The target was a hemerythrin family protein from a Rhodocyclaceae bacterium.

Target sequence: MSTILEWSPQFELGLGTMDEQHHLQVELINALRVCMGQCIGREELGQLLSSLEQHTEAHFLEEEQLMAQMRYPGLDEHRANHQAFARRVRDTHRRHREGELIEFSTLRLIQGWLVEHLERADRDFGHFAADAERPRGGIARWLRRFG

Starting nanobody (VHH), numbered sequentially along the chain: QVQLVESGGGLVQAGGSLRLSCAASGNFGYRYTMGWYRQTPGSQRELVATIKQDRGRYAGNTNYVDSVKGRFTISGDNAKNTVYLQMSSLKPEDTAVYYCNLVYLFLLIHFNIDYWGQGTQVTVSS

The predicted pose of the binder on its target:
Amino acid sequence: MSTILEWSPQFELGLGTMDEQHHLQVELINALRVCMGQCIGREELGQLLSSLEQHTEAHFLEEEQLMAQMRYPGLDEHRANHQAFARRVRDTHRRHREGELIEFSTLRLIQGWLVEHLERADRDFGHFAADAERPRGGIARWLRRFG
Amino acid sequence: QVQLVESGGGLVQAGGSLRLSCAASGNFGYRYTMGWYRQTPGSQRELVATIKQDRGRYAGNTNYVDSVKGRFTISGDNAKNTVYLQMSSLKPEDTAVYYCNLVYLFLLIHFNIDYWGQGTQVTVSS
């Protein structure tokens, strides 16, 4: 359960920029786990948490905008899930700034959410986007690009 | 929590050989790279050789600076948690303090965690 998350081709949606942003989230979570396991100082951990918060929020906004453009019927549920996760990351970062020691169980929850999100929620959108690729114009062609 | 201890340095005549060792201890819960760097007084520390690890194993992907290719070999011994630098055909310009390094590298986020040994002196006399 608490193993380092390995990037896997199964996480790829075929959406270049989105896939890069997901890979970056995975790497941030891995860096956080290594920092905690090596007892690296609070400043480095805080910088990684701040980066995770910022990148997660930016990524979710871009993903939701794409879903809206494509009229993805699952957008509202997806957005609510995003907001819950972003709150957890934000609260973890805030508690760290306030002096709280971050537990490995907290990182396990964040990691577990990301894996579940990538394997199910984002894959469902990827399948929807691929179906929209049929002669509908530029948005479908844009989705076939790989970064 | 990673500690690195170098050994094997010393004085050797040009054309001779030395084998440096770096014993690593600690928990290696992620992929990392080990390497040897060297430094002369007044200069920046320069890379000599690296070896990549996967899940704490020495996976065999190696890299060398051009000036030591064909003369130096980096290798690992998983049973001893040790990496080696076999140096042969030594030249006076190889004289330096040699440092063992272990790095967890996260290229996408431009972040790393480095550990360094204390250094071991290699002196090559003419």

All structures and binding effects described here were computed, and would need to be confirmed by experiment.

## Trial 1: Y104F

Y104F removed the hydroxyl from Tyr104 in the binder's CDR3, which lay against target Val34 and Gln38 and hydrogen-bonded to the latter. Predicted target engagement improved relative to the starting design, and the variant became the running best. Phe104 kept the packing without the hydrogen bond, suggesting that the ring mattered more than the hydroxyl.

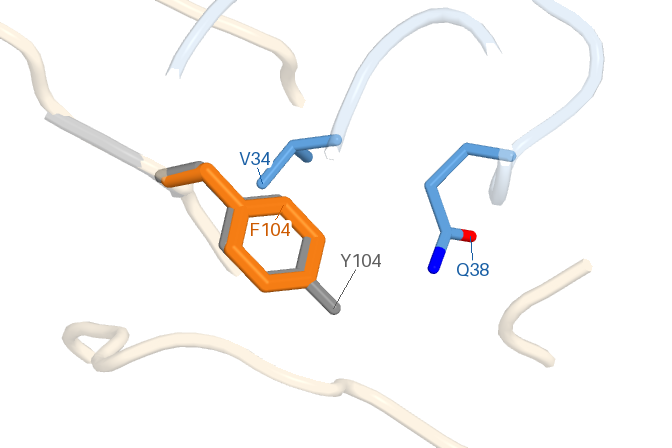
Y104F beside target Val34 and Gln38, with the old side chain in gray, the new one in orange and target residues in blue. Throughout, dashed lines are the polar contacts of just the one model drawn; the description keeps to bonds found in a majority of the models.

## Trial 2: F106S

F106S changed CDR3 Phe106, whose ring covered Glu27, Asn30, Ala31 and Val34 on a target helix. Benchmarked against the running best, the variant ranked far lower for predicted binding. It could not be placed reliably on the target, probably because a small, polar serine left this patch uncovered.

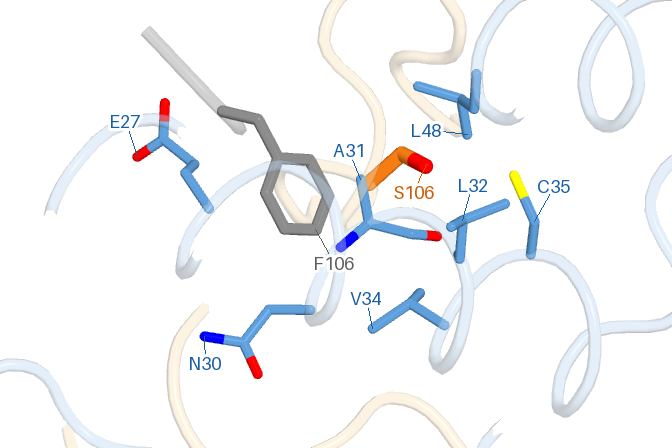
F106S overlaid on the earlier design's pose, near target Glu27, Asn30, Ala31 and Val34.

## Trial 3: F106V

F106V put valine over the same target patch, from Glu27 to Val34. The model suggested that this left affinity far lower than before, and the binding position was again uncertain. Nonpolar character alone appeared insufficient, since valine lacks the reach and flat face of phenylalanine.

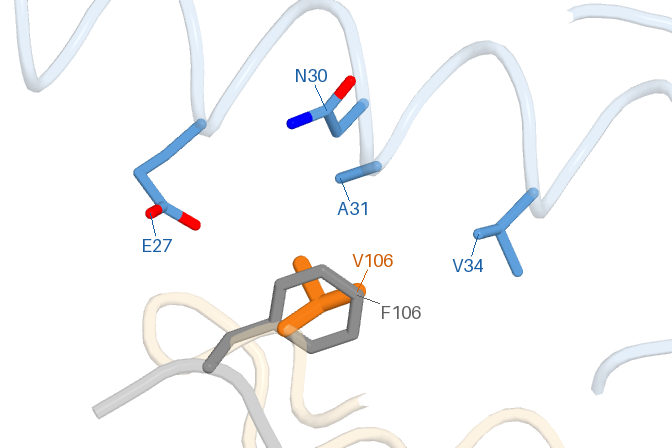
F106V with target Glu27, Asn30, Ala31 and Val34.

## Trial 4: R31H and F106L

R31H replaced the CDR1 arginine that formed a salt bridge with target Glu6, while F106L replaced the ring over the target helix. Predicted engagement was sharply reduced relative to the running best, with no dependable placement. Histidine is short and mostly uncharged, and leucine is not aromatic, so either mutation could have been responsible.

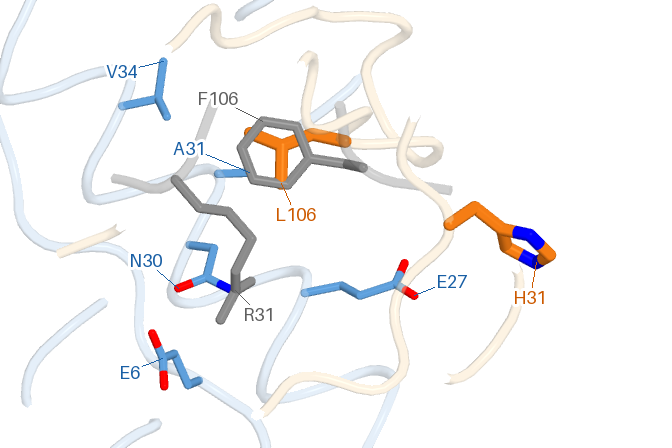
R31H and F106L with target Glu6, Glu27, Asn30, Ala31 and Val34.

## Trial 5: F104I

F104I exchanged the binder's ring beside target Val34 and Gln38 for a branched aliphatic side chain. Against the running best, the variant ranked far lower for predicted binding, and its orientation was unresolved. Because tyrosine and phenylalanine had both been accommodated, the site likely depended on a flat ring.

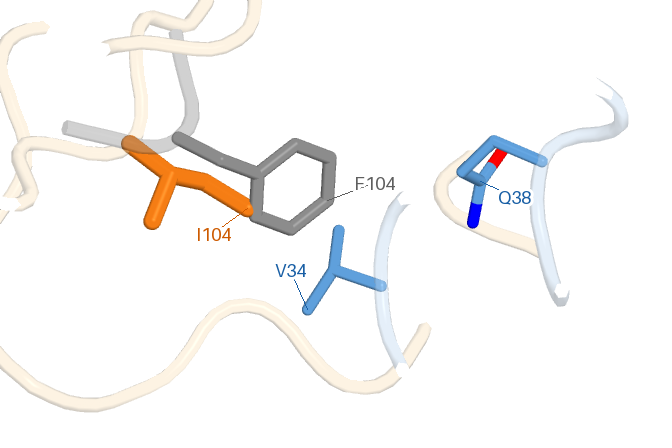
F104I beside target Val34 and Gln38.

## Trial 6: L108E

L108E changed CDR3 Leu108, which rested against target His23 and Glu27 and made a backbone hydrogen bond to Glu27. The model put affinity far below its previous level and gave no trustworthy complex. A plausible cause was repulsion between the new carboxylate and target Glu27, compounded by lost nonpolar contact.

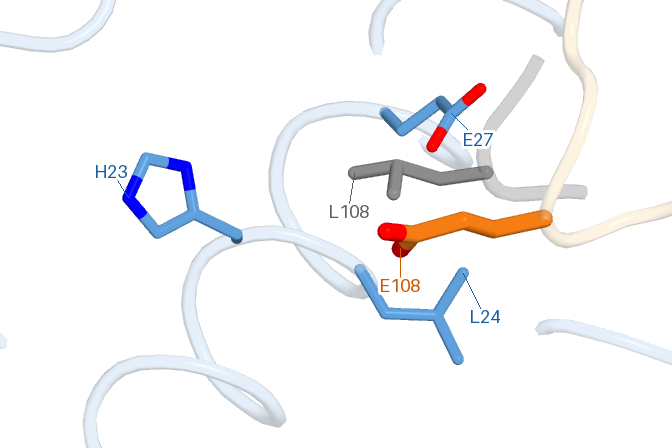
L108E with target His23, Leu24 and Glu27.

## Trial 7: L107Y

L107Y enlarged CDR3 Leu107, which only grazed target Glu27. Predicted engagement was reduced relative to the running best. Backbone hydrogen bonds appeared from binder Tyr107 to target Glu27 and from binder Val2 to target Gln38. However, binder Phe106 lost its packing against target Asn30, as did binder Ile109 against target Glu27. The bulkier residue may have shifted its neighbors in the loop.

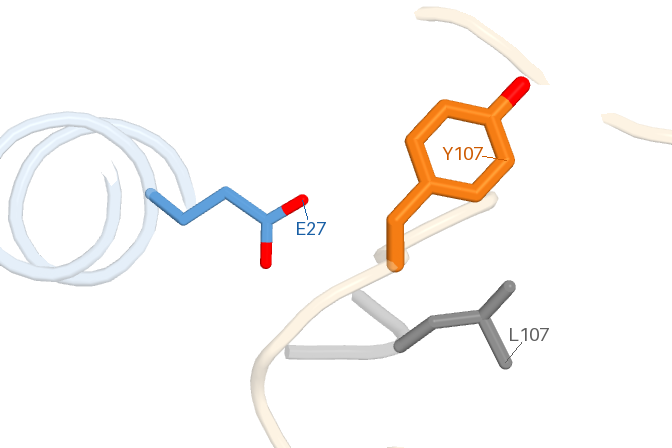
L107Y beside target Glu27.

## Trial 8: F111G

F111G deleted the side chain of CDR3 Phe111, which sat among target Ala31, Cys35, Glu44 and Leu48. Compared with the running best, the variant ranked far lower for predicted binding and had no well-defined position. Glycine presumably left this largely nonpolar site empty and may also have loosened the loop.

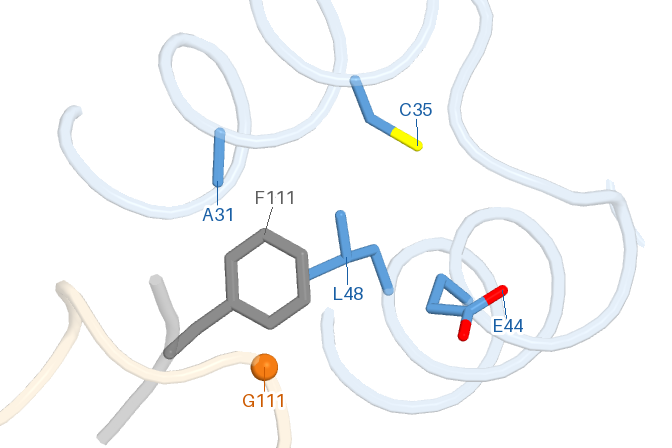
F111G with target Ala31, Cys35, Glu44 and Leu48.

## Trial 9: I113M

I113M changed CDR3 Ile113, which contacted target Val34, Cys35 and Ile40. The model suggested that affinity was lower than before. Met113 reached the same residues, and binder Val2 gained a backbone hydrogen bond to target Gln38. Yet binder Phe111 lost contact with target Cys35, and binder Tyr115 lost its hydrogen bond to target Gln38. The longer, more flexible methionine may have disturbed the surrounding fit.

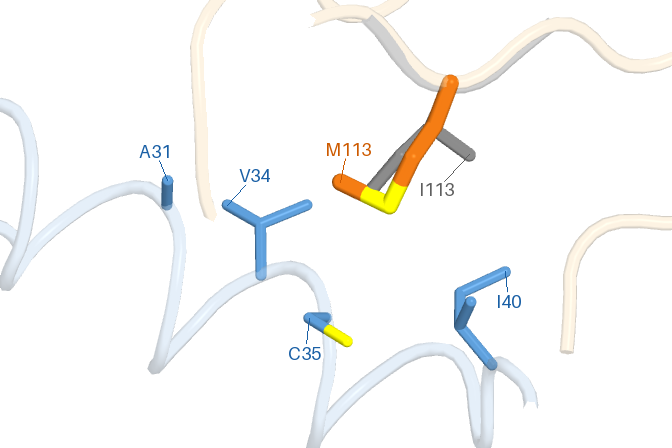
I113M with target Ala31, Val34, Cys35 and Ile40.

## Trial 10: Y30L

Y30L replaced CDR1 Tyr30, which lay against target Ile4, Asn30 and Val34. Predicted engagement fell far below that of the running best, and no reliable arrangement emerged. Leucine probably could not span the surface that the ring had bridged between the target's N-terminal loop and helix.

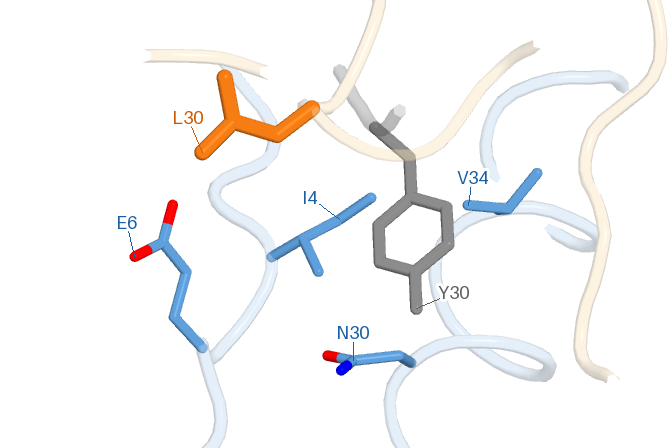
Y30L with target Ile4, Glu6, Asn30 and Val34.

## Trial 11: I109V

I109V shortened CDR3 Ile109, which touched target Leu24, Glu27 and Leu28 and made a backbone hydrogen bond to Glu27. The variant ranked about equally with the running best for predicted binding and was not carried forward. Val109 lost target Leu24 and the hydrogen bond, although binder Leu107 gained a backbone bond to target Glu27. Binder Phe111 also lost target Ala31 and Cys35, and binder Ile113 lost target Cys35. The contacts did not readily explain why these losses cost so little.

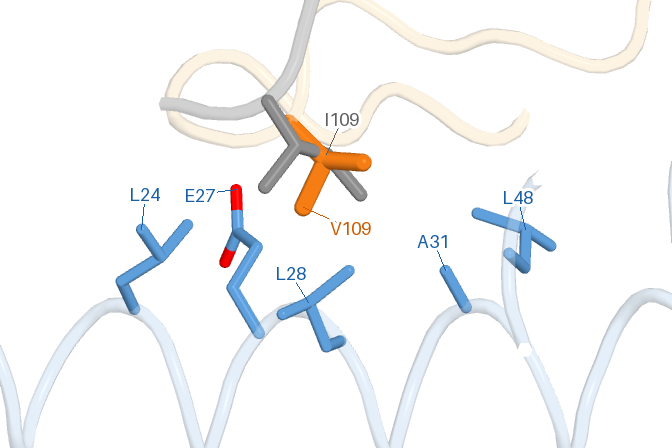
I109V with target Leu24, Glu27, Leu28, Ala31 and Leu48.

## Trial 12: F106R and I113P

F106R put a charged side chain in place of the ring over target Ala31 and Val34, and I113P replaced the isoleucine beside target Val34, Cys35 and Ile40. Modelled affinity was far lower than before, and the placement was doubtful. Arginine may have suited the patch poorly, and proline may have distorted the loop, but their effects could not be separated.

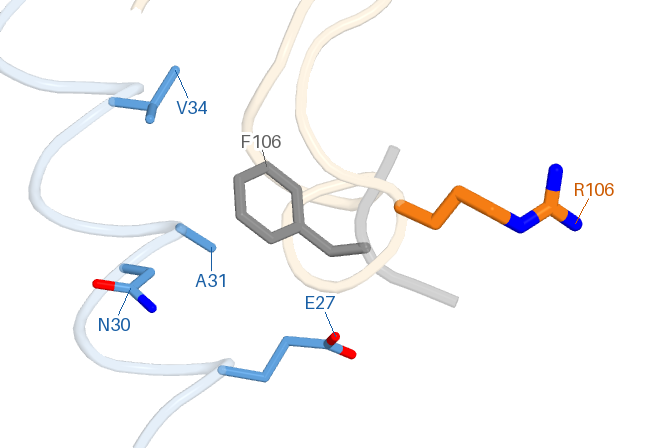
F106R in the variant overlaid on the earlier design's pose, with target Glu27, Asn30, Ala31 and Val34.

## Trial 13: G29V and F104H

G29V added a side chain at CDR1 Gly29, which had marginal contact with target Ile4, while F104H changed the ring against target Val34 and Gln38. Predicted engagement was greatly reduced relative to the running best, and the complex was poorly defined. Histidine may have been too small and polar, or valine may have strained CDR1.

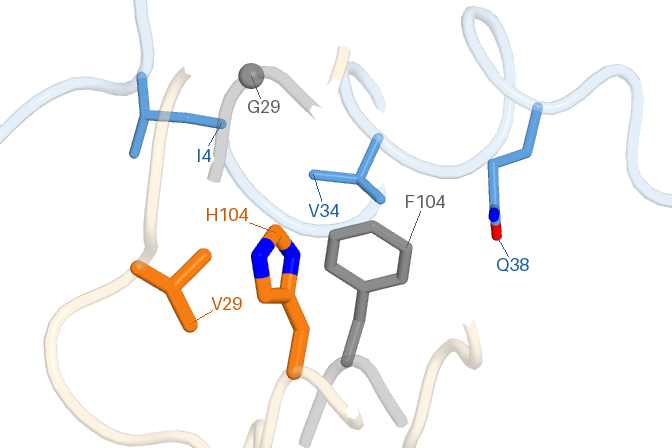
G29V and F104H with target Ile4, Val34 and Gln38.

## Trial 14: Y30H and F104L

Y30H altered the binder's ring against target Ile4, Asn30 and Val34, and F104L replaced the one against target Val34 and Gln38. Benchmarked against the running best, the variant ranked far lower for predicted binding, without a credible placement. This was consistent with a need for larger rings around target Val34, although neither mutation was tested alone.

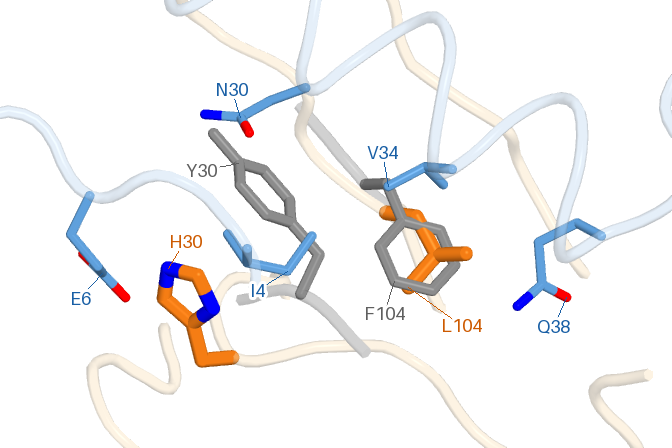
Y30H and F104L overlaid on the earlier design's pose, with target Ile4, Glu6, Asn30, Val34 and Gln38.

## Trial 15: Y30F

Y30F removed the hydroxyl from the CDR1 tyrosine that contacted target Ile4, Asn30 and Val34. The model suggested that affinity stayed about where it was, so the running best was retained. Phe30 kept the same contacts, while a backbone hydrogen bond to target Glu27 moved from binder Ile109 to Leu107. Together with Y30L, this implied that the ring mattered and the hydroxyl was dispensable.

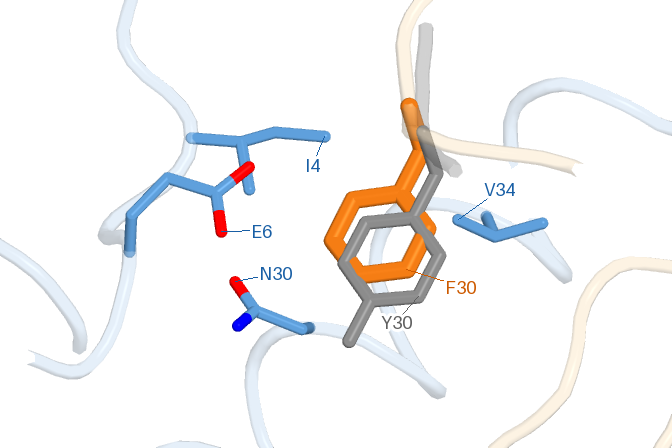
Y30F with target Ile4, Glu6, Asn30 and Val34.

## Trial 16: L108A and F111M

L108A trimmed the leucine against target His23 and Glu27, and F111M replaced the ring among target Ala31, Cys35, Glu44 and Leu48. Predicted engagement was reduced relative to the running best. Ala108 kept its packing and backbone bond with target Glu27 but lost His23, and Met111 retained only target Leu48. Binder Ile113 lost target Val34 and Cys35, and a backbone bond to target Glu27 again passed from binder Ile109 to Leu107. Thinner nonpolar coverage was the likely cause, with neither mutation singled out.

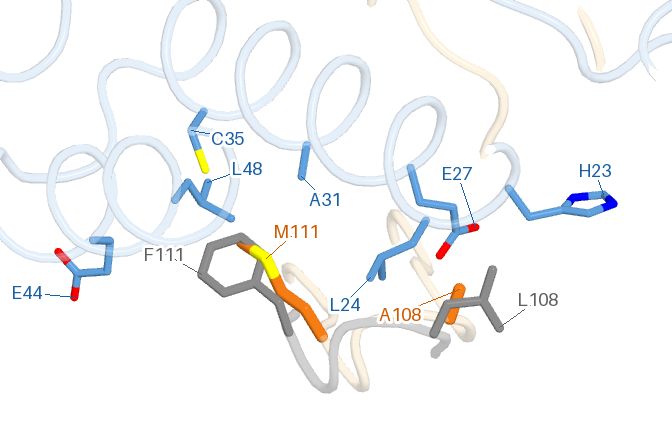
L108A and F111M with target His23, Glu27, Ala31, Cys35, Glu44 and Leu48.

## Trial 17: G29D and L107P

G29D and L107P changed binder residues that only brushed target Ile4 and Glu27, respectively. The variant ranked higher than the running best for predicted binding and replaced it. Asp29 lightly touched target Ile4, Val34 and Gln38, and Pro107 remained marginal to target Glu27. Arg55 in the binder's CDR2 gained a salt bridge with target Glu6, while binder Ile109 lost its packing against target Glu27. Proline may have stiffened CDR3, or aspartate may have adjusted CDR1, but the gain could not be assigned to either.

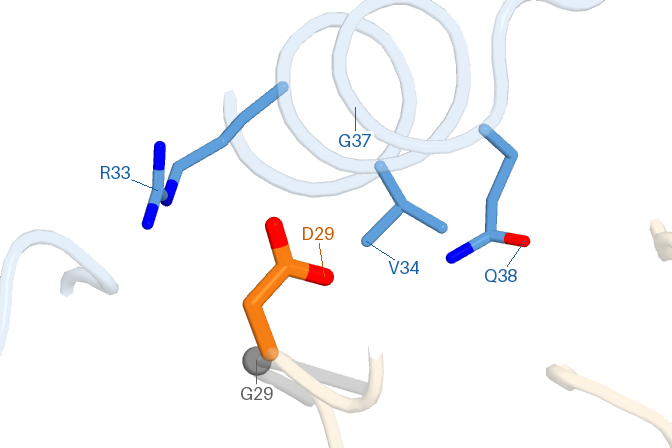
G29D with target Arg33, Val34, Gly37 and Gln38.

## Final design

The best design carried G29D, Y104F and L107P. It ranked far above the starting design for predicted binding, and its modelled interface was of moderate confidence.

Final sequence: QVQLVESGGGLVQAGGSLRLSCAASGNFDYRYTMGWYRQTPGSQRELVATIKQDRGRYAGNTNYVDSVKGRFTISGDNAKNTVYLQMSSLKPEDTAVYYCNLVFLFPLIHFNIDYWGQGTQVTVSS

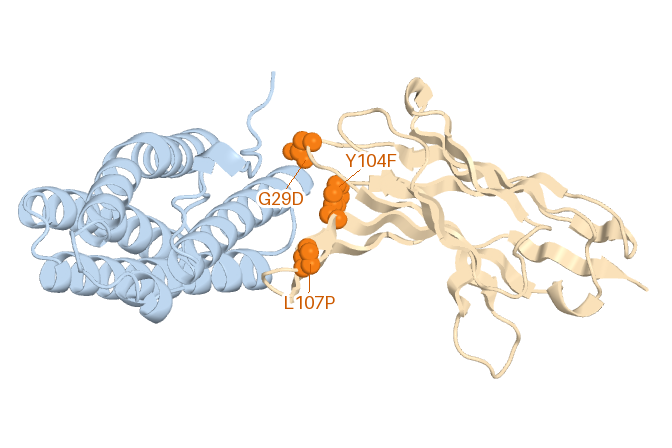
The final complex, with the target in pale blue, the binder in pale orange and the side chains that differ from the start as orange spheres.

The predictions favored aromatic coverage of the target helix around Ala31, Val34 and Cys35. In the binder, this meant phenylalanine at 104, 106 and 111, and tyrosine or phenylalanine at 30. Aliphatic residues completed the surface: leucine at 108 near target His23, isoleucine or valine at 109 near target Leu28, and isoleucine at 113 near target Ile40.

Polar contacts bordered this core, although their individual contributions were not isolated. Binder Arg31 and Arg55 paired with target Glu6, the CDR3 backbone hydrogen-bonded to target Glu27, and binder Asn27 and Tyr115 bonded to target Gln38. At the binder's periphery, Asp29 and Pro107 were favored as a pair.

The predictions argued against replacing the binder's core rings with small or aliphatic side chains, placing an acid at 108 beside target Glu27, or using tyrosine at 107 or methionine at 113. New hydrogen bonds did not ensure better predicted binding when the nonpolar fit deteriorated.